The starting design is a nanobody that sits against strands and loops near the C-terminus of its target, the surfactin synthase thioesterase subunit from Pseudomonadaceae, mainly through CDR2 and CDR3. All structures and binding outcomes here are computed predictions, not laboratory measurements.

Target sequence: MAPNEAGLVQWLADPAAPLSLVCFHCAGGSAQSFFPWKKAAAGVCELYAVEMPGRARRLREPFAASVAALAEGFARQCRELPDKPLLLFGHSLGALLAYETARRLLAEGTRRPLALLVSSRQSPDWLPVCAGLPELNDQALRDYLADLAGTPREVLENKAMMDLAVPVLQADLQLILGYRHEHARPLEIPVWVFGAVDDRQVSYESLLAWQRVGGAGFGLRMIEGGHFAVMERVEGVFGVVRGYGLV

Starting nanobody: EVQLVESGGGVVQPGGSLRLSCAASGFTFSKSLMYWYRQAAGIERELIASIFSSGRTLYADSVKGRFTISRDNSENTMYLQMNSLRAEDTGLYYCVKAADEEWILPGDNDVWGQGTLVTVSS

Backbone model:
Amino acid sequence: MAPNEAGLVQWLADPAAPLSLVCFHCAGGSAQSFFPWKKAAAGVCELYAVEMPGRARRLREPFAASVAALAEGFARQCRELPDKPLLLFGHSLGALLAYETARRLLAEGTRRPLALLVSSRQSPDWLPVCAGLPELNDQALRDYLADLAGTPREVLENKAMMDLAVPVLQADLQLILGYRHEHARPLEIPVWVFGAVDDRQVSYESLLAWQRVGGAGFGLRMIEGGHFAVMERVEGVFGVVRGYGLV
Amino acid sequence: EVQLVESGGGVVQPGGSLRLSCAASGFTFSKSLMYWYRQAAGIERELIASIFSSGRTLYADSVKGRFTISRDNSENTMYLQMNSLRAEDTGLYYCVKAADEEWILPGDNDVWGQGTLVTVSS
């Protein structure tokens, strides 16, 4: 695998796998959120994760200006992937990014994803756009990071590391606040929605609302747990992914 | 053999209450994910309430605040308390054992009871 210089990290190269899966992380997260998915992906798909600017390999880049600009960039990178069937998955903020990336791929028509998989995020037309978000004050952001899946205890207990993480989270949440849904027509691919019963950020009704944007098919899967439960229980997601590889 | 036997259906006036029961056998009830579905004439079956083995619940918007699903693992029984009943609640109510113990997801491998009829009429 050649390094992904612009923002796709490949966690699993598998030329024999029937699919490619591109994953979009939550606010404050990184491509590392999907490293644990390698085991579930083996024999099923090649596994890619986005890396947003301002963290990890892209630490020196300025934070992204908008969801739209990110989606344009990720769509270009998705077009360069090997010619095999493509699925997109996004969690929380990543669900909006995956959705807008899918829109751009479909509009151009040169690389059509088979389906869009989204987790723990209100439908893109849901208002207010800030529903479920923490306040952007320092303490609220630190509390949110404490609940973020994959935040190591040593980071949570280290003021200097938390001080580095808070600006990343804030910039990512500001992307959500600036997001505007501007598409009149439903998607022309199936949409699979995943959510958690105890998620304080995302209501069941707002997950069902994705049906309005998914004109070619809609499914909803729910599990017990909080905002990050879907990310930790990948079998629900990979049950859907495997189904696309059998055709 | 998995068996699910619903009871408690009947005729009730609008605004009234009913309590449905589902007696379960043939599987480890305490570890199961269980549902109530309903089916009105001419309409597809609707998932209205779910209960995890932990006791956590999820409700369809159409019944939230009026219906309560519960379970008694010592008696292998699931319940549906239905309050503030409306004419549109009329239908056949099914107790269902989910094939998956962790995920609420539609599937042909779920096991269904025979249903109990609820009629809400003035």

Numbering runs sequentially along each chain, without an antibody scheme. The binder's Phe52 and Leu58 meet target Val197, while its Trp103 lies across a largely hydrophobic patch and its Ile104 pairs with the backbone of target Met222. Salt bridges surround this center.

## Mutant 1

What happens with F52Y, I104R and L105D? The binder's Phe52 touches target Val197, Ile223 and Glu224, its Ile104 hydrogen-bonds to Met222, and its Leu105 rests on Arg221.

Predicted affinity decreases sharply, and the start remains the working design. No reliable pose emerges, though two new charges may suit these packing positions poorly.

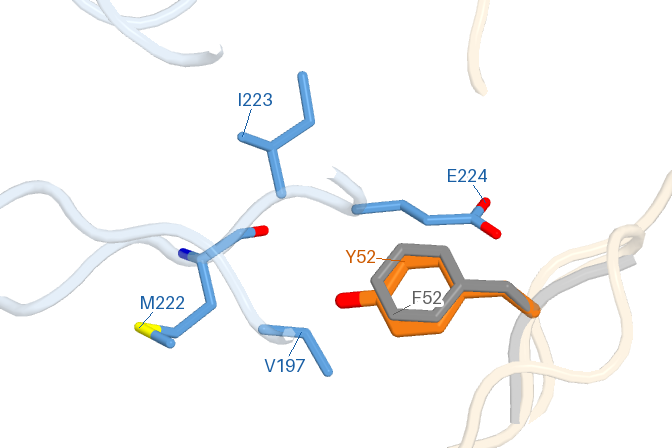
F52Y is overlaid on the earlier pose, with the old side chain gray, the new one orange, and target Val197, Met222, Ile223 and Glu224 blue. Here and below, any dashes link polar atoms that lie close in one sampled model; a bond that most other predictions lack is treated as absent in the text.

## Mutant 2

How does CDR2 respond to S54K, L58I and Y59W? Its Ser54 hydrogen-bonds to target Glu224, its Leu58 lies against Val197, Tyr204 and Met222, and its Tyr59 grazes Tyr204.

The combination is predicted to be very damaging and is dropped. Lysine could in principle pair with the glutamate, but the binder's placement is too uncertain to reveal a cause.

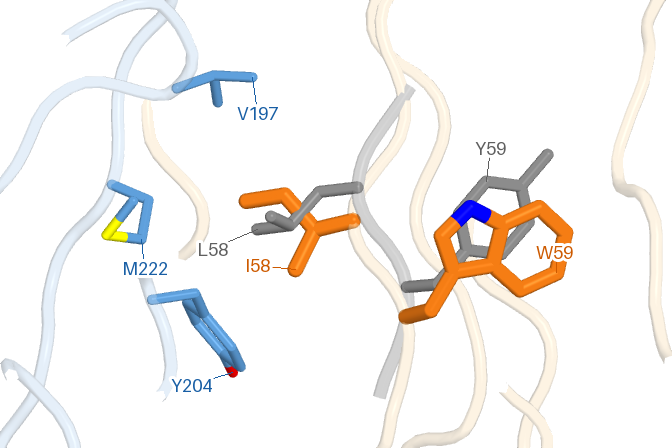
L58I and Y59W appear beside target Val197, Tyr204 and Met222.

## Mutant 3

What about S54Y, L58W and L105Q? These replace the serine bonded to target Glu224 and the leucines touching target Tyr204 and Arg221.

They are predicted to destabilize the complex greatly, leaving no dependable pose. The larger rings may crowd CDR2, although the glutamine could also contribute.

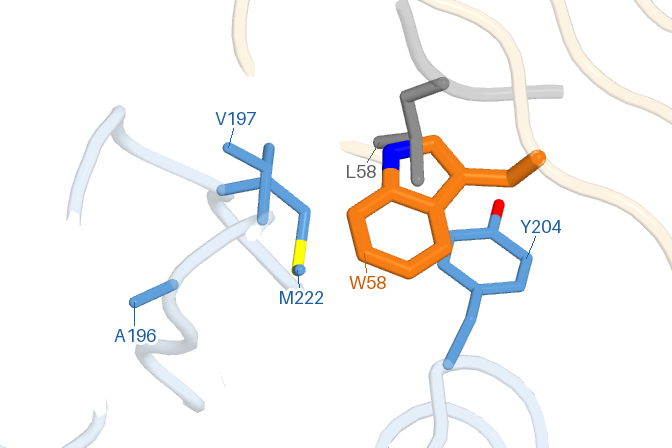
L58W is shown with target Ala196, Val197, Tyr204 and Met222.

## Mutant 4

Where do L58Y, E102R and L105F lead? The same two leucines change, along with binder Glu102, which forms a salt bridge with target Arg233.

This set is computed to be highly unfavorable, with no clear binding position. Arginine facing arginine suggests repulsion, but that effect cannot be separated from those of the new rings.

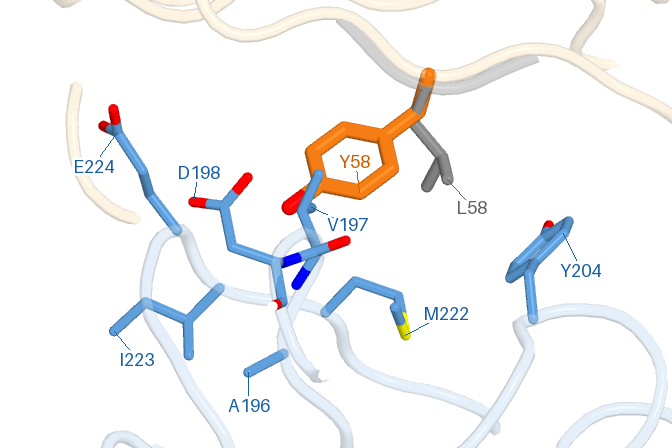
L58Y is overlaid on the earlier pose near target Ala196, Val197, Asp198, Tyr204, Met222, Ile223 and Glu224.

## Mutant 5

What does G107D do alone? Binder Gly107 lies in CDR3 and has no consistent contact with the target.

Predicted affinity increases, and Asp107 joins the working design. It has no consistent partner either, so contacts do not explain the gain. Replacing a flexible glycine may steady the loop.

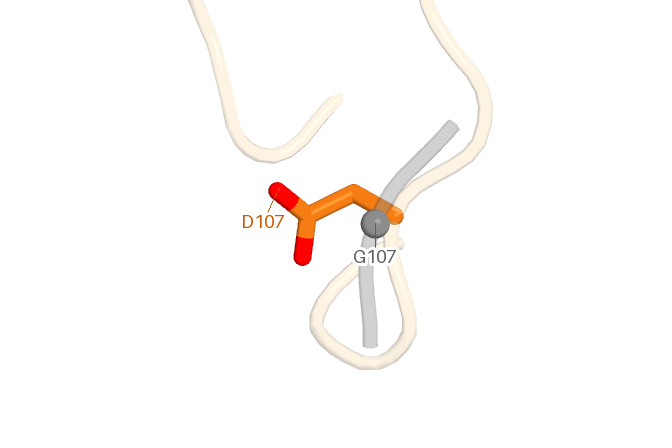
G107D is shown with no target residue close enough to draw.

## Mutant 6

How do F52S, I104P and P106N fare? The binder's Phe52 leans on target Val197, its Ile104 pairs with Met222, and its Pro106 just brushes Leu220.

Together they are predicted to weaken binding severely, and none is kept. The pose is unresolved, but chemistry suggests reasons: serine lacks the ring's packing surface, and proline has no backbone NH to offer a neighboring strand.

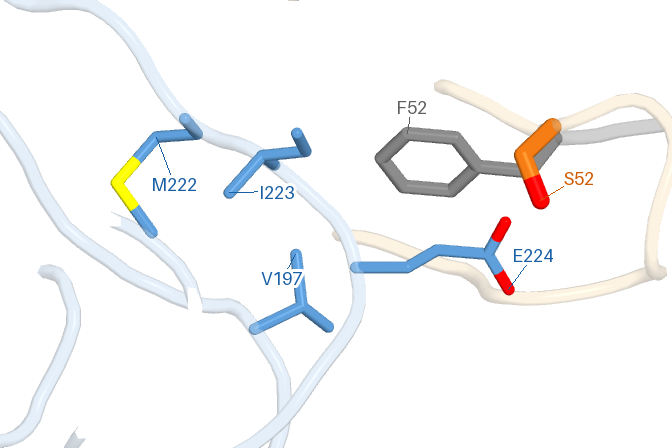
F52S is overlaid on the earlier pose beside target Val197, Met222, Ile223 and Glu224.

## Mutant 7

What follows from L58M, L105I and P106V? The binder's Leu58 touches target Val197, Tyr204 and Met222, its Leu105 meets Arg221, and its Pro106 hardly reaches Leu220.

This trio is predicted to strengthen binding and enters the working design. Met58 and Ile105 keep their predecessors' partners, while Val106 packs against target Leu220 and forms a backbone-to-backbone hydrogen bond with it. Binder Asp61 also gains a backbone hydrogen bond to target Glu205. Removing proline frees an NH and plausibly extends the strand pairing, though no replacement is tested alone.

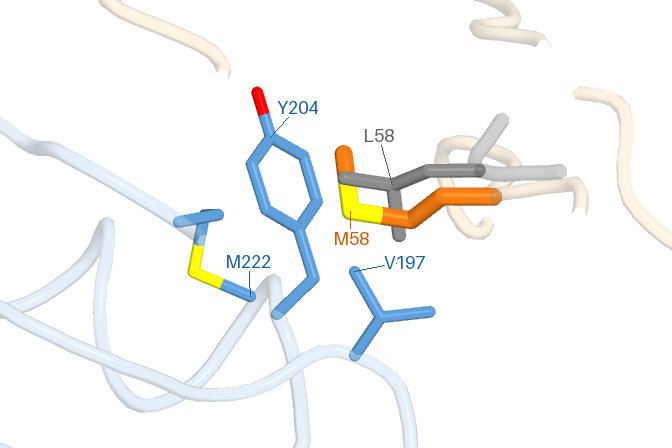
L58M appears with target Val197, Tyr204 and Met222.

## Mutant 8

What if those positions change again, through M58Y, I105D and V106I? Their current target partners include Met222, Arg221 and Leu220, respectively.

Predicted affinity decreases steeply, so the working design stands. Asp105 gains a salt bridge to target Arg221, but Tyr58 loses touch with target Met222, and Ile106 lacks the backbone bond to target Leu220. These losses may outweigh the new charge pair.

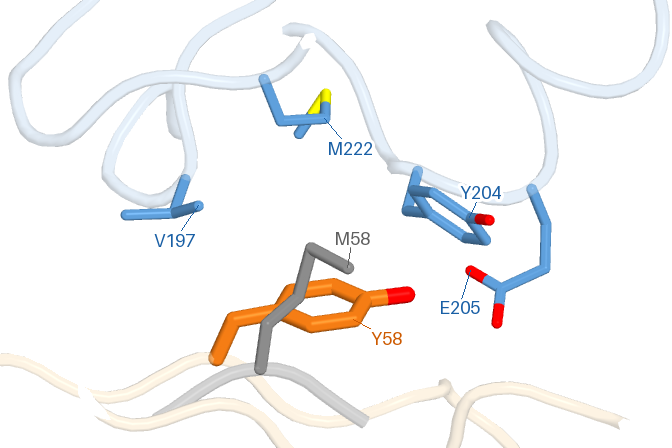
M58Y is shown near target Val197, Tyr204, Glu205 and Met222.

## Mutant 9

How does the interface take F52Y, E102Q and I104V? The binder's Phe52 now touches target Val197 and Glu224, its Glu102 pairs with Arg233, and its Ile104 bonds to and packs against Met222.

Although conservative, the replacements are computed to be strongly unfavorable and yield no trustworthy pose. The added hydroxyl, lost charge or shorter side chain could each be responsible.

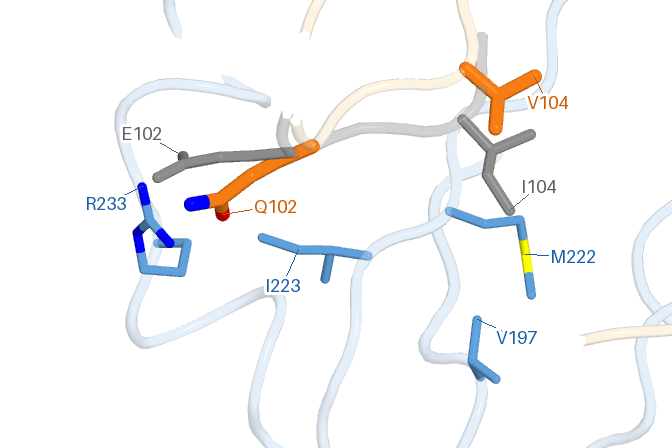
I104V and E102Q are overlaid on the earlier pose with target Val197, Met222, Ile223 and Arg233.

## Mutant 10

What is the effect of W103F? Binder Trp103 spans target Phe194, Arg221, Met222, Ile223 and Gly236.

This single replacement is predicted to destabilize the complex greatly, so tryptophan stays. Phenylalanine retains target Arg221, Ile223 and Gly236 but loses Phe194 and Met222. Its smaller ring probably cannot cover the whole patch.

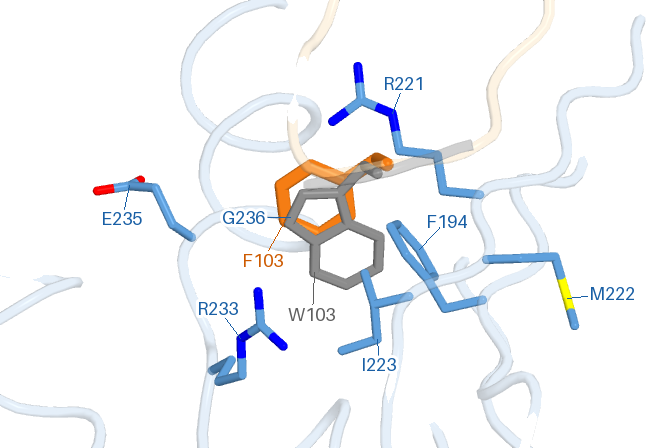
W103F appears among target Phe194, Arg221, Met222, Ile223, Arg233, Glu235 and Gly236.

## Mutant 11

What comes of M58Y, A99G and I105D? The binder's Met58 contacts target Val197, Tyr204 and Met222, its Ala99 has no regular partner, and its Ile105 touches Arg221.

The mutant is predicted to weaken binding drastically and cannot be placed reliably. It shares Tyr58 and Asp105 with mutant 8, which casts suspicion on them without singling out either.

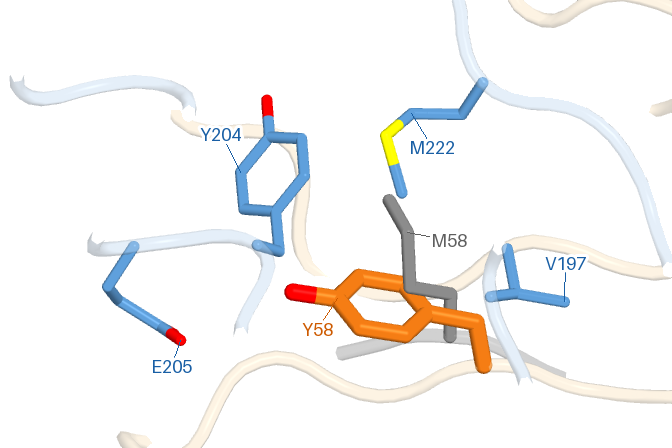
M58Y is drawn beside target Val197, Tyr204, Glu205 and Met222.

## Mutant 12

How do F52W, S54T and I105T compare with the working design? The binder's Phe52 lies on target Val197 and Glu224, its Ser54 hydrogen-bonds to Glu224, and its Ile105 meets Arg221.

They are predicted to be very damaging. The new residues keep those contacts, with Trp52 also reaching target Ile223 and Thr54 adding packing against Glu224. Binder Asp61 loses its backbone bond to target Glu205, but the contacts do not readily explain so large a decline.

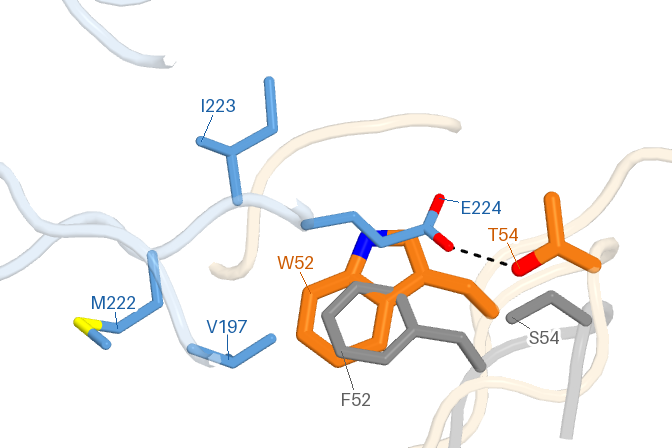
F52W and S54T are shown with target Val197, Met222, Ile223 and Glu224.

## Mutant 13

What does F52N do by itself? It puts a small polar amide in place of the ring touching target Val197 and Glu224.

Predicted affinity decreases greatly, and no convincing pose remains. Because the replacement stands alone, it points directly to Phe52, whose nonpolar packing probably helps seat CDR2.

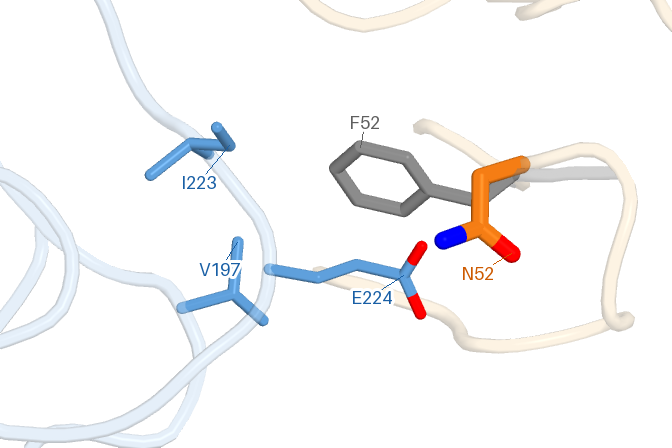
F52N is overlaid on the earlier pose near target Val197, Ile223 and Glu224.

## Mutant 14

What results from A98S, E101P and D110N? All lie in CDR3, and none of the original residues contacts the target consistently.

The set is predicted to be advantageous and is carried forward. The new residues make no lasting target contacts, and binder Ile105 loses its packing against target Arg221, so contacts leave the gain unexplained. Proline may stiffen the loop, or removing acidic groups may ease repulsion within it.

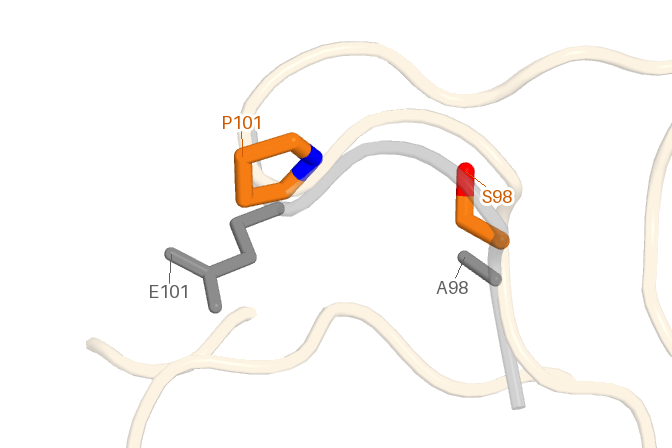
A98S and E101P are shown with no target residue near enough to draw.

## The resulting design

Mutant 14 is the best overall, with predicted binding far stronger than at the start. It carries L58M, A98S, E101P, L105I, P106V, G107D and D110N.

Final nanobody: EVQLVESGGGVVQPGGSLRLSCAASGFTFSKSLMYWYRQAAGIERELIASIFSSGRTMYADSVKGRFTISRDNSENTMYLQMNSLRAEDTGLYYCVKSADPEWIIVDDNNVWGQGTLVTVSS

Its interface is modelled with confidence and includes binder Leu47 against target Tyr204 and binder Asp107 against target Gly219.

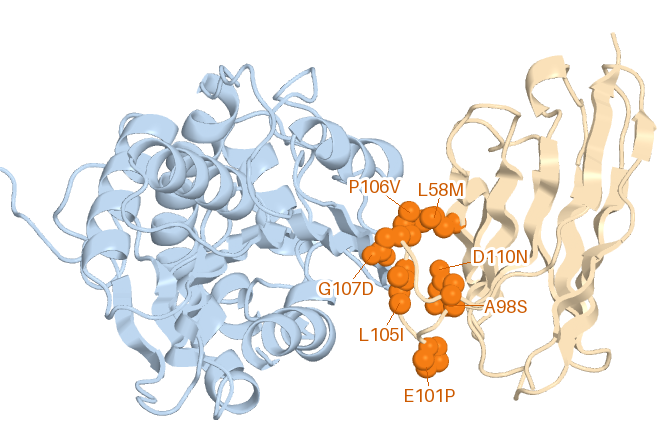
The whole final complex shows the target in pale blue, the binder in pale orange, and side chains that differ from the start as orange spheres.

The predictions favor a hydrophobic center built on binder Phe52 and Trp103, the positions best supported by single replacements. Beside them, they favor a flexible methionine at 58 against target Val197, Tyr204 and Met222, and aliphatic Ile104 and Val106 with backbones free to pair with target Met222 and Leu220. At the rim, the favored design keeps the binder's small Ser54 on target Glu224, its basic Arg56 on target Asp198, and its acidic Glu102 on target Arg233.

The predictions argue against shrinking the rings at binder positions 52 and 103. Less certainly, since these come only in combinations, they disfavor larger rings at 52, aromatics at 58, loss of the acid at 102, and polar residues at 105. They leave more room for change in the parts of CDR3 flanking the contact strand.